# A minibinder for a Rhizobium DUF4145 domain-containing protein

Target sequence: MCDKTFCKEVVAIGGFVDIDEEYGHDQDGEPTIHETTYFCPKSMYPAPRVIAVSKKLSAECQKDLISSFGLLWADYGACANRLRSFVEHFLNQLNVSRVSEKGKGLNLSQRITLFGKTYPNHALSFDALREVGNRGSHAGVADFDDLIKCYQLLRRPITELIDKPHEEDALIAQRLIDKNKRKPPP

Starting binder sequence: MSDKSKEIKILDIKIEIDPETGREQAIIEIELPKDLKEAIGPDNLEKFIEILELNMSKFMGMDVKFKL

Backbone model:
Amino acid sequence: MCDKTFCKEVVAIGGFVDIDEEYGHDQDGEPTIHETTYFCPKSMYPAPRVIAVSKKLSAECQKDLISSFGLLWADYGACANRLRSFVEHFLNQLNVSRVSEKGKGLNLSQRITLFGKTYPNHALSFDALREVGNRGSHAGVADFDDLIKCYQLLRRPITELIDKPHEEDALIAQRLIDKNKRKPPP
Amino acid sequence: MSDKSKEIKILDIKIEIDPETGREQAIIEIELPKDLKEAIGPDNLEKFIEILELNMSKFMGMDVKFKL
């Protein structure tokens, strides 16, 4: 945060302006040109956040998400790799084992399989993020649409497993019950 | 190199005087890629746009407000 003496916040944006031309004819048969302007961001700092970053996420999870939002525009492969790291740290926050019963280290795929024994619907989503992240390590296979879908897949596990709004609702309900079960007015 | 899937369409640009500050501001009507807008969702869209406005304002050297 900027303090009162000097604000040295760095804000940077880069990108391309792209102009599409469409050729046609007016009612008199004269040629026309219509131009549509597009902005094509390549880098943004600070980066806009595609999904909310829950305060209940671990510091490592929050850092991975925040870093990924900038990489989305700058480097698809790096973004995909950062989201893969998010999945690893998310499993750590949920206490999914990093080792087998024999003490051998587990890779991400094996940890997702363990996670899937409890949360099979979310394990499929994490396996998709792992595959996109693996492709991101190989020259240029991740693309914008795949990464947007990765963010869509992350919303539900964060809401259900970290935010747990149903538990907040239960606390409110219990407080209402307790308040109204106190000595009723005469 | 040109990735059309992340392009933000510029529909209109108007320069107005902000009545509260007296400063010029650009009112830019934009269209976000549909998949991106869907992923952001309605509850997060305002925050997303505010940061995008900050970046564009710094780039243009003037206040920017986006309309969708």

The target is a DUF4145 domain-containing protein from Rhizobium, and the binder has 68 residues. The site spans a strand region (target D18, D20 and T36 to F39), a long loop (target C40 to A52) and a helical face that includes target W73, Y76, F144 and I148. The binder's first strand pairs with target T37 and F39, its first helix meets the helical face, and its second helix lies along the loop.

All structures and effects described here come from computation, not from experiment. Each round mutates the template, meaning the best design so far, and is compared with it.

1. E7R makes the binder more likely to bind, by the model. In the binder's N-terminal loop, E7 lies against target Y38 and C40, with its negative charge close to target D18. Arginine keeps that packing and forms salt bridges with target D18 and D20, which binder K4 gives up. Since the bridges merely change hands, the gain may owe much to removing the repulsion between acids. The R7 design becomes the template.

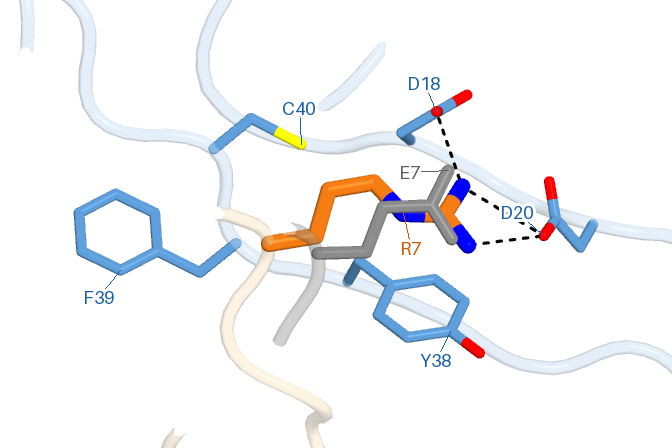
E7R beside target D18, D20, Y38 and C40, with the old side chain gray, the new one orange and the target's residues blue. These views use one predicted model apiece and draw its polar contacts as dashes; only those that persist from model to model count as bonds in the text.

2. With L52E and K58E, both in the second helix, the model finds binding far less likely. Binder L52 rests on target F39 and M44, whereas glutamate touches M44 and P48. Binder K58 hydrogen-bonds to the backbone of target Y45, which E58 only grazes. Placing a carboxylate among nonpolar side chains is a plausible cost, as it must shed water without finding a partner, but the two mutations cannot be separated. Both are discarded.

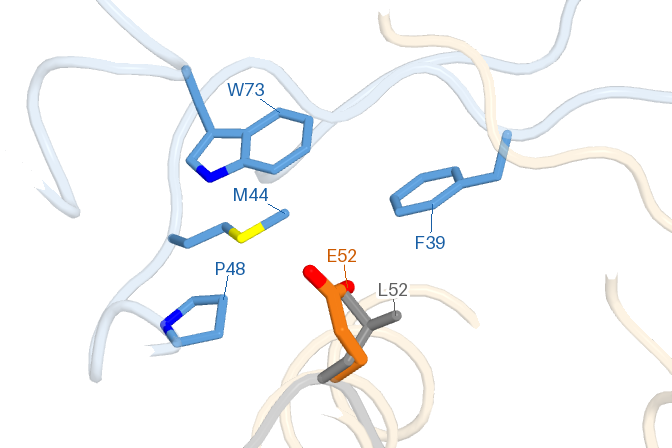
L52E with target F39, M44, P48 and W73.

3. F48V and F59W together leave the predicted chance of binding about the same. In the second helix, binder F48 covers target P48, R49 and V50, while the smaller valine reaches only P48. Further along, F59 touches target I13 and F16, and tryptophan spreads over V10, V11, I13, G14 and F39. A loss at one position may offset a gain at the other, or neither may matter much. The template stands.

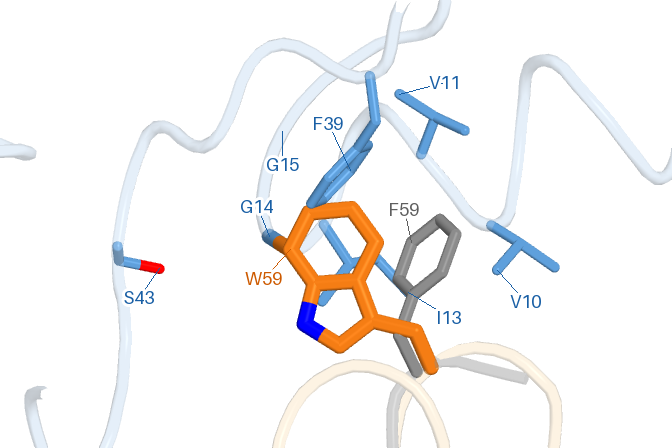
F59W among target V10, V11, I13, G14 and F39.

4. The pair I51L and L52P is less likely to bind, according to the model. Binder I51 lies across target P46, A47 and P48, of which leucine retains only P46. Proline at 52 exchanges target F39 and M44 for P48. Proline also lacks the amide hydrogen that a helix needs, so it may distort the second helix, whose L54 and N55 lose packing too. Neither mutation is tested alone, and neither is kept.

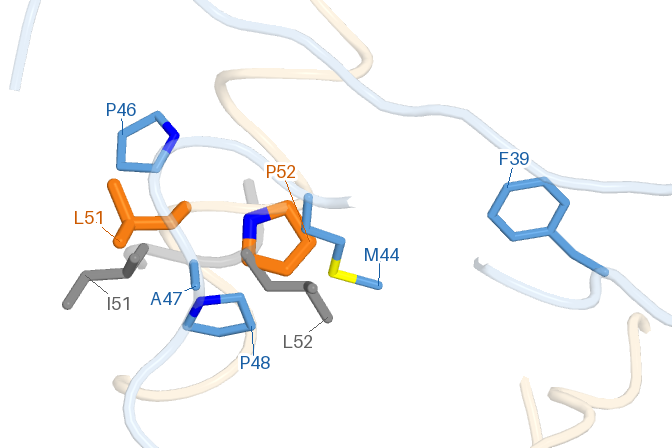
I51L and L52P near target F39, M44, P46, A47 and P48.

5. Combining F48R with K58N makes binding far less likely in the model. Arginine at 48 hydrogen-bonds to the backbone of target R49 and V50 but abandons the ring's packing on P48 and V50. Asparagine at 58 bonds to the backbone of target V11 in place of Y45. The new hydrogen bonds evidently do not rescue the design. A positive charge beside target R49 may be unfavorable, although either mutation could be responsible. The template is unchanged.

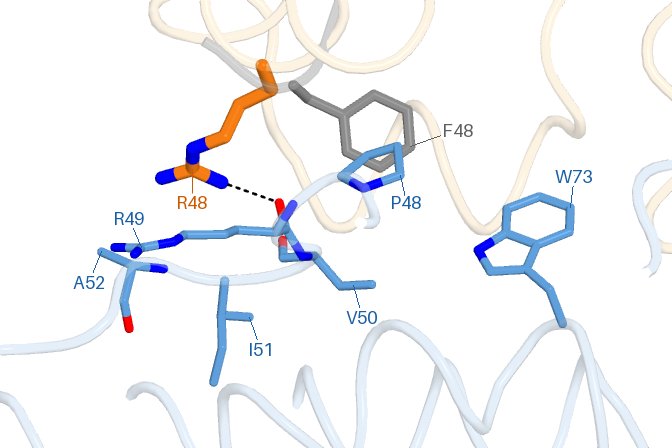
F48R alongside target P48, R49, V50 and I51.

6. K58R alone yields a design about as likely to bind as the template, by the model. Arginine makes the same hydrogen bond to the backbone of target Y45 as lysine does. Both side chains are long, positive hydrogen-bond donors, which probably explains their equivalence here. Lysine stays.

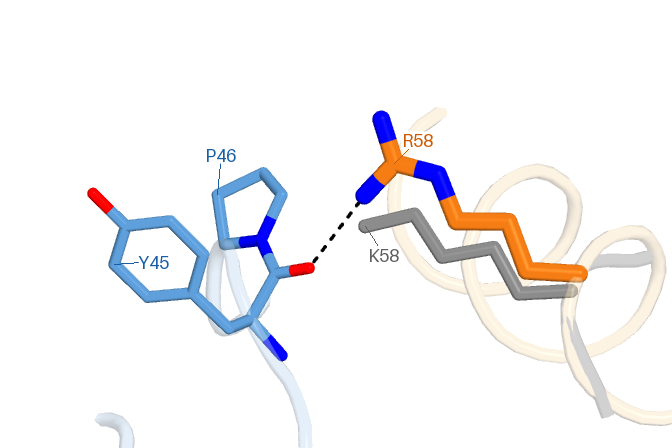
K58R next to target Y45 and P46.

7. L36F with F48Y is predicted to be much less likely to bind. In the first helix, binder L36 fits against target V50, W73 and I148. Phenylalanine touches W73, F144 and I148 but loses V50. Tyrosine at 48 also leaves target V50, along with R49, and lies on M44, P48 and W73. Two enlarged side chains now meet the same tryptophan, which suggests crowding without showing which is at fault. The pair is dropped.

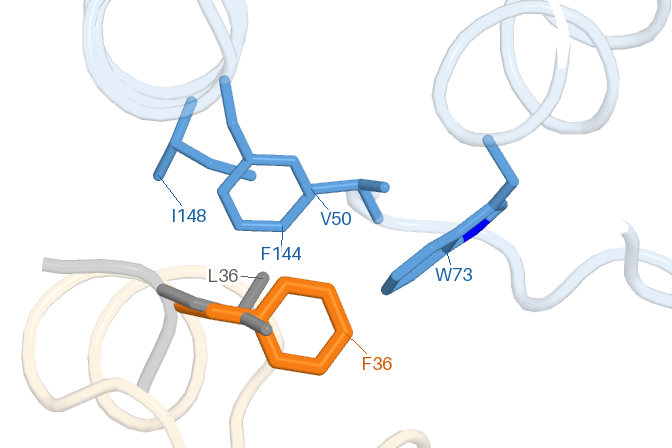
L36F facing target V50, W73, F144 and I148.

8. I40Y lowers the modelled likelihood of binding. Binder I40, in the first helix, touches only target V50. Tyrosine adds P48, R49 and W73, with a hydrogen bond to W73, yet binder L36 loses its hold on V50 and binder I8 its packing on target F39. The ring may win its contacts by displacing better-fitting neighbors, so a side chain that touches more need not make a better interface. Isoleucine is retained.

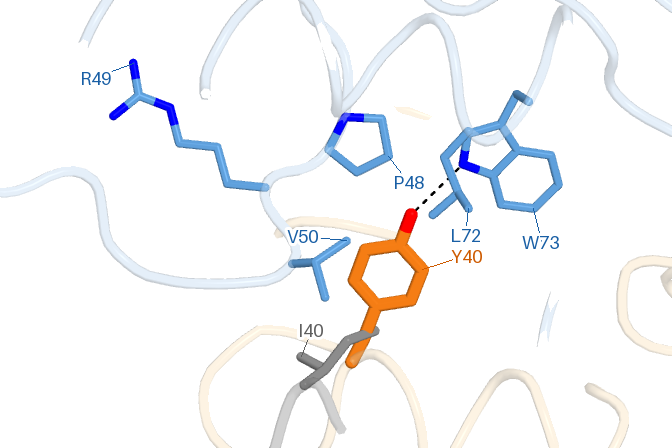
I40Y against target P48, R49, V50 and W73.

9. On its own, L36Y makes the design far less likely to bind, by the model. Like phenylalanine in round 7, tyrosine contacts target W73, F144 and I148 and gives up V50. The whole binder shifts, with its F48 leaving target R49 and V50 and its L52 leaving target M44. This single mutation supports the inference that the space at 36 suits a branched aliphatic side chain better than an aromatic ring. The template keeps leucine.

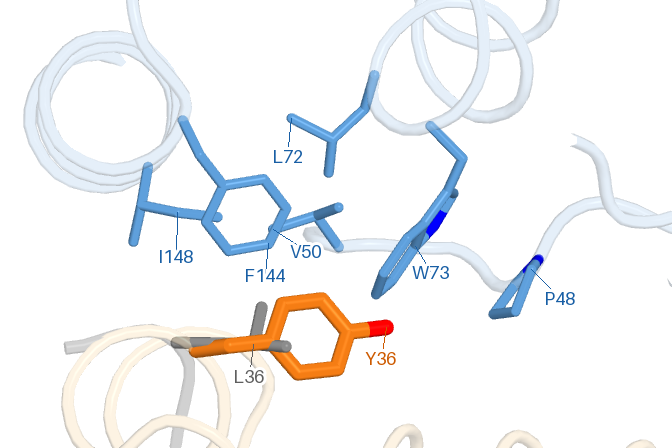
L36Y with target V50, W73, F144 and I148.

10. D35L and A39V, in the first helix, give a design that the model finds more likely to bind. Binder D35 has a salt bridge with target K149 but sits near the like charge of target D145. Leucine removes both interactions and packs on D145, I148 and K149. Valine at 39 extends alanine's contact with target Q152 to I148 and Y151, preserving the backbone hydrogen bond to R155. Relief of repulsion and fuller coverage of the target helix probably outweigh the lost bridge and some lost packing on target V50, though the credit cannot be divided. Both mutations enter the template.

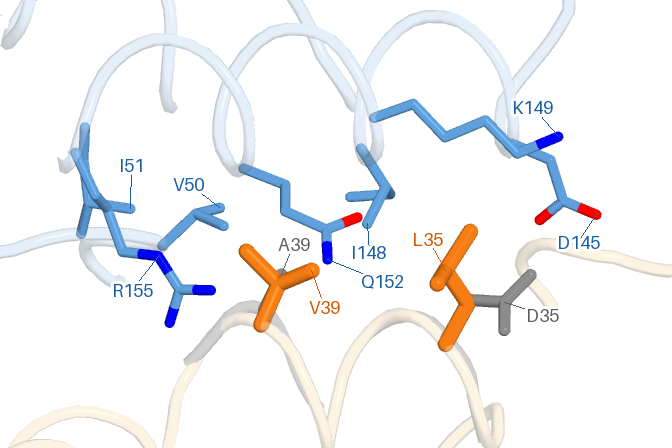
D35L and A39V along target D145, I148, K149, Q152 and R155.

11. With S5K and N44R, binding is predicted to be about as likely as before. In the N-terminal loop, binder S5 touches target F144, and lysine adds salt bridges to D143 and D145. In the second helix, N44 bonds to the backbone of target R49, while arginine also bonds to the backbone of V50 and I51 and packs on I51 and A52. These polar contacts may do little more than replace bonds to water. Neither mutation is adopted.

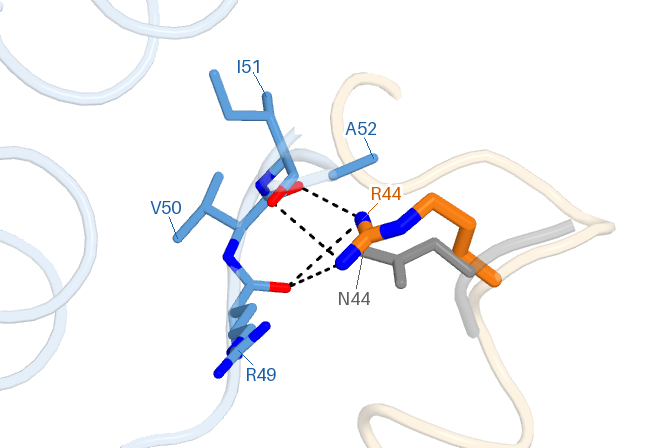
N44R beside target R49, V50, I51 and A52.

12. K6A has little effect on the modelled likelihood of binding. Binder K6, in the N-terminal loop, hydrogen-bonds to the backbone of target W73 and lies against W73, Y76 and F144. Alanine keeps only the F144 contact. The lysine therefore seems to contribute less than its contacts suggest, perhaps because holding a flexible chain still has a cost. The template remains as it is.

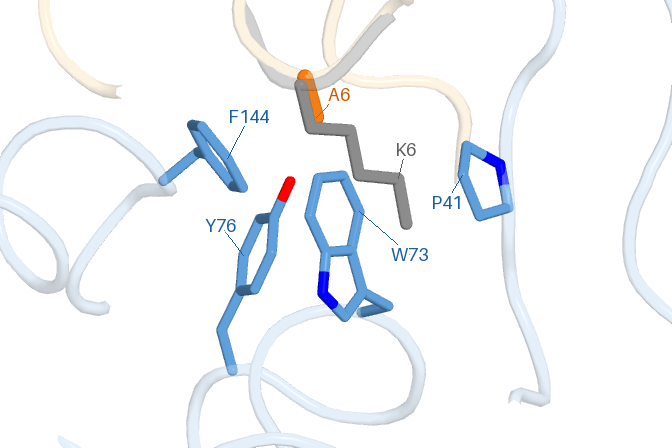
K6A near target W73, Y76 and F144.

13. The N55L design is, by the model, about as likely to bind as the template. Binder N55, in the second helix, packs on target M44 and hydrogen-bonds to the backbone of Y45 and P46. Leucine trades those bonds for packing on target I13 while keeping M44, and binder K58 loses its bond to target Y45. Nonpolar contact appears to compensate for the polar losses. Asparagine stays.

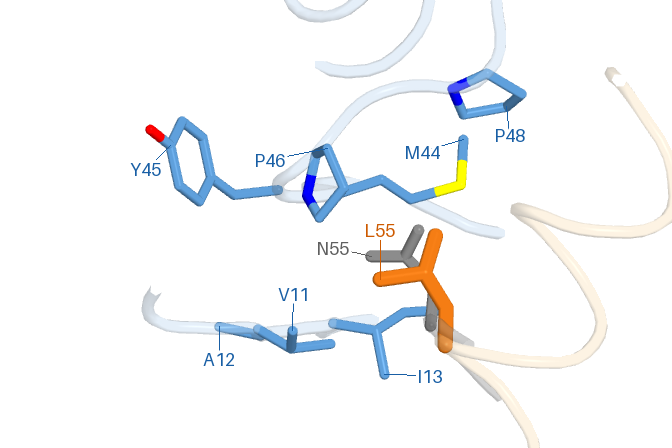
N55L among target I13, M44, Y45 and P46.

14. N44R, now by itself, is predicted to leave binding about equally likely. Arginine again extends asparagine's single backbone partner, target R49, to include V50 and I51, while binder I8 loses its packing on target F39. The result suggests that round 11 does not hide a large gain from this mutation. It is not carried forward.

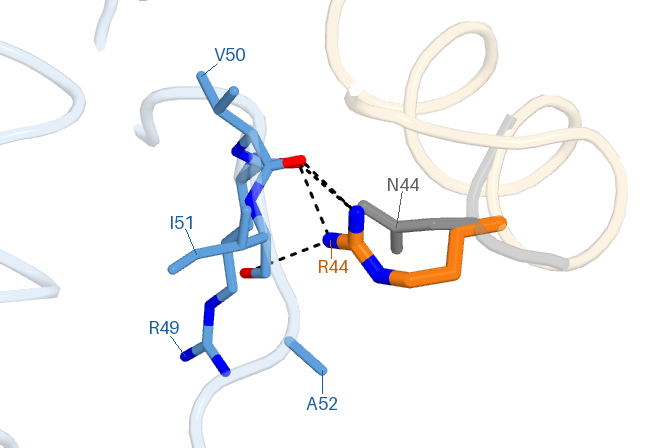
N44R with target R49, V50, I51 and A52.

15. S2P makes binding neither clearly more nor less likely in the model. Binder S2, at the start of the chain, has no lasting contact with the target, and proline only brushes target D18 and C40. So peripheral a position probably has little influence. Serine is kept.

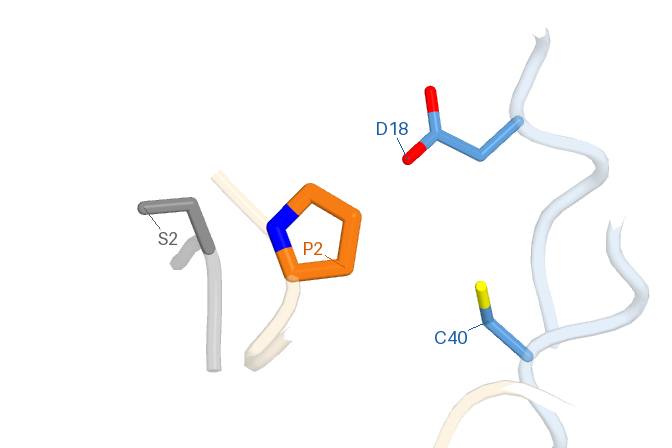
S2P near target D18 and C40.

16. Pairing S5K with N55L leaves the computed likelihood of binding essentially unchanged. Lysine at 5 keeps serine's contact with target F144, adds packing on D145 and forms a salt bridge with D143. Leucine at 55 again exchanges backbone hydrogen bonds for contact with target I13. As in rounds 11 and 13, these altered contacts bring no clear advantage, and the template holds.

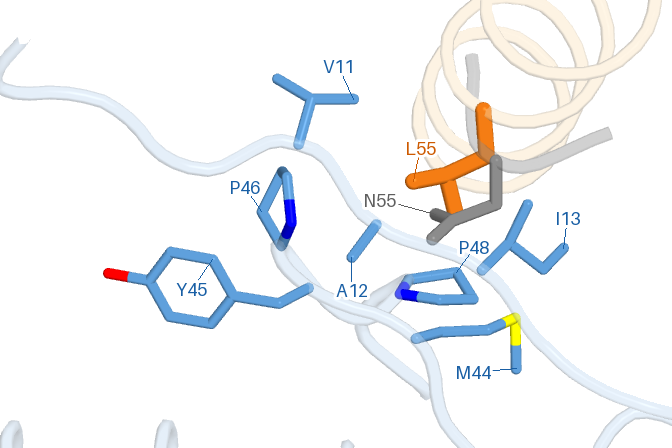
N55L against target I13, M44, Y45 and P46.

17. I51T is about as likely to bind as the template, according to the model. Threonine touches the same target residues as binder I51, namely P46, A47 and P48. Both side chains branch at the beta carbon, so shape may matter more here than full hydrophobicity. That would fit the reduced contact of leucine in round 4, although proline confounds that comparison. Isoleucine remains.

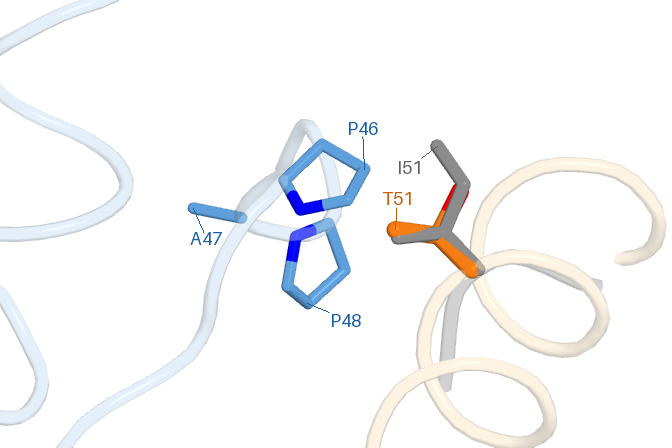
I51T over target P46, A47 and P48.

The best design overall comes from round 10 and carries E7R, D35L and A39V. By the model it is far more likely to bind than the starting design, and its interface is predicted with confidence.

Final binder sequence: MSDKSKRIKILDIKIEIDPETGREQAIIEIELPKLLKEVIGPDNLEKFIEILELNMSKFMGMDVKFKL

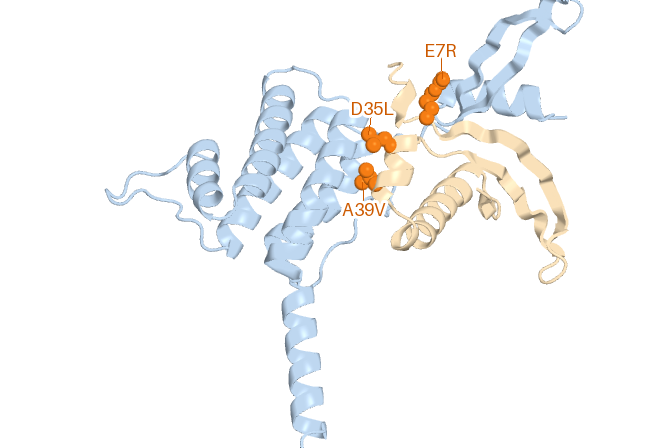
The whole final complex, with the target pale blue, the binder pale orange and the side chains that differ from the start as orange spheres.

The predictions favor a binder that pairs its strand, through I8 and I10, with target F39 and T37, and offers a positive side chain at 7 to target D18 and D20. On the first helix they favor aliphatic residues of moderate size: leucine at 35 and valine at 39, taken together, against the helix bearing target I148, with leucine at 36 and isoleucine at 40. Along the target loop, the favored design keeps nonpolar F48, I51 and L52, with lysine or arginine at 58. Binder positions 2, 5, 6, 44, 51 and 55 accept at least one alternative without predicted benefit.

The predictions argue against acids beside target D18 and, less certainly, D145, and against aromatic rings at binder 36 or 40. Glutamate or proline at 52, arginine or tyrosine at 48, and glutamate or asparagine at 58 also warrant caution, though each appears only in a double mutant.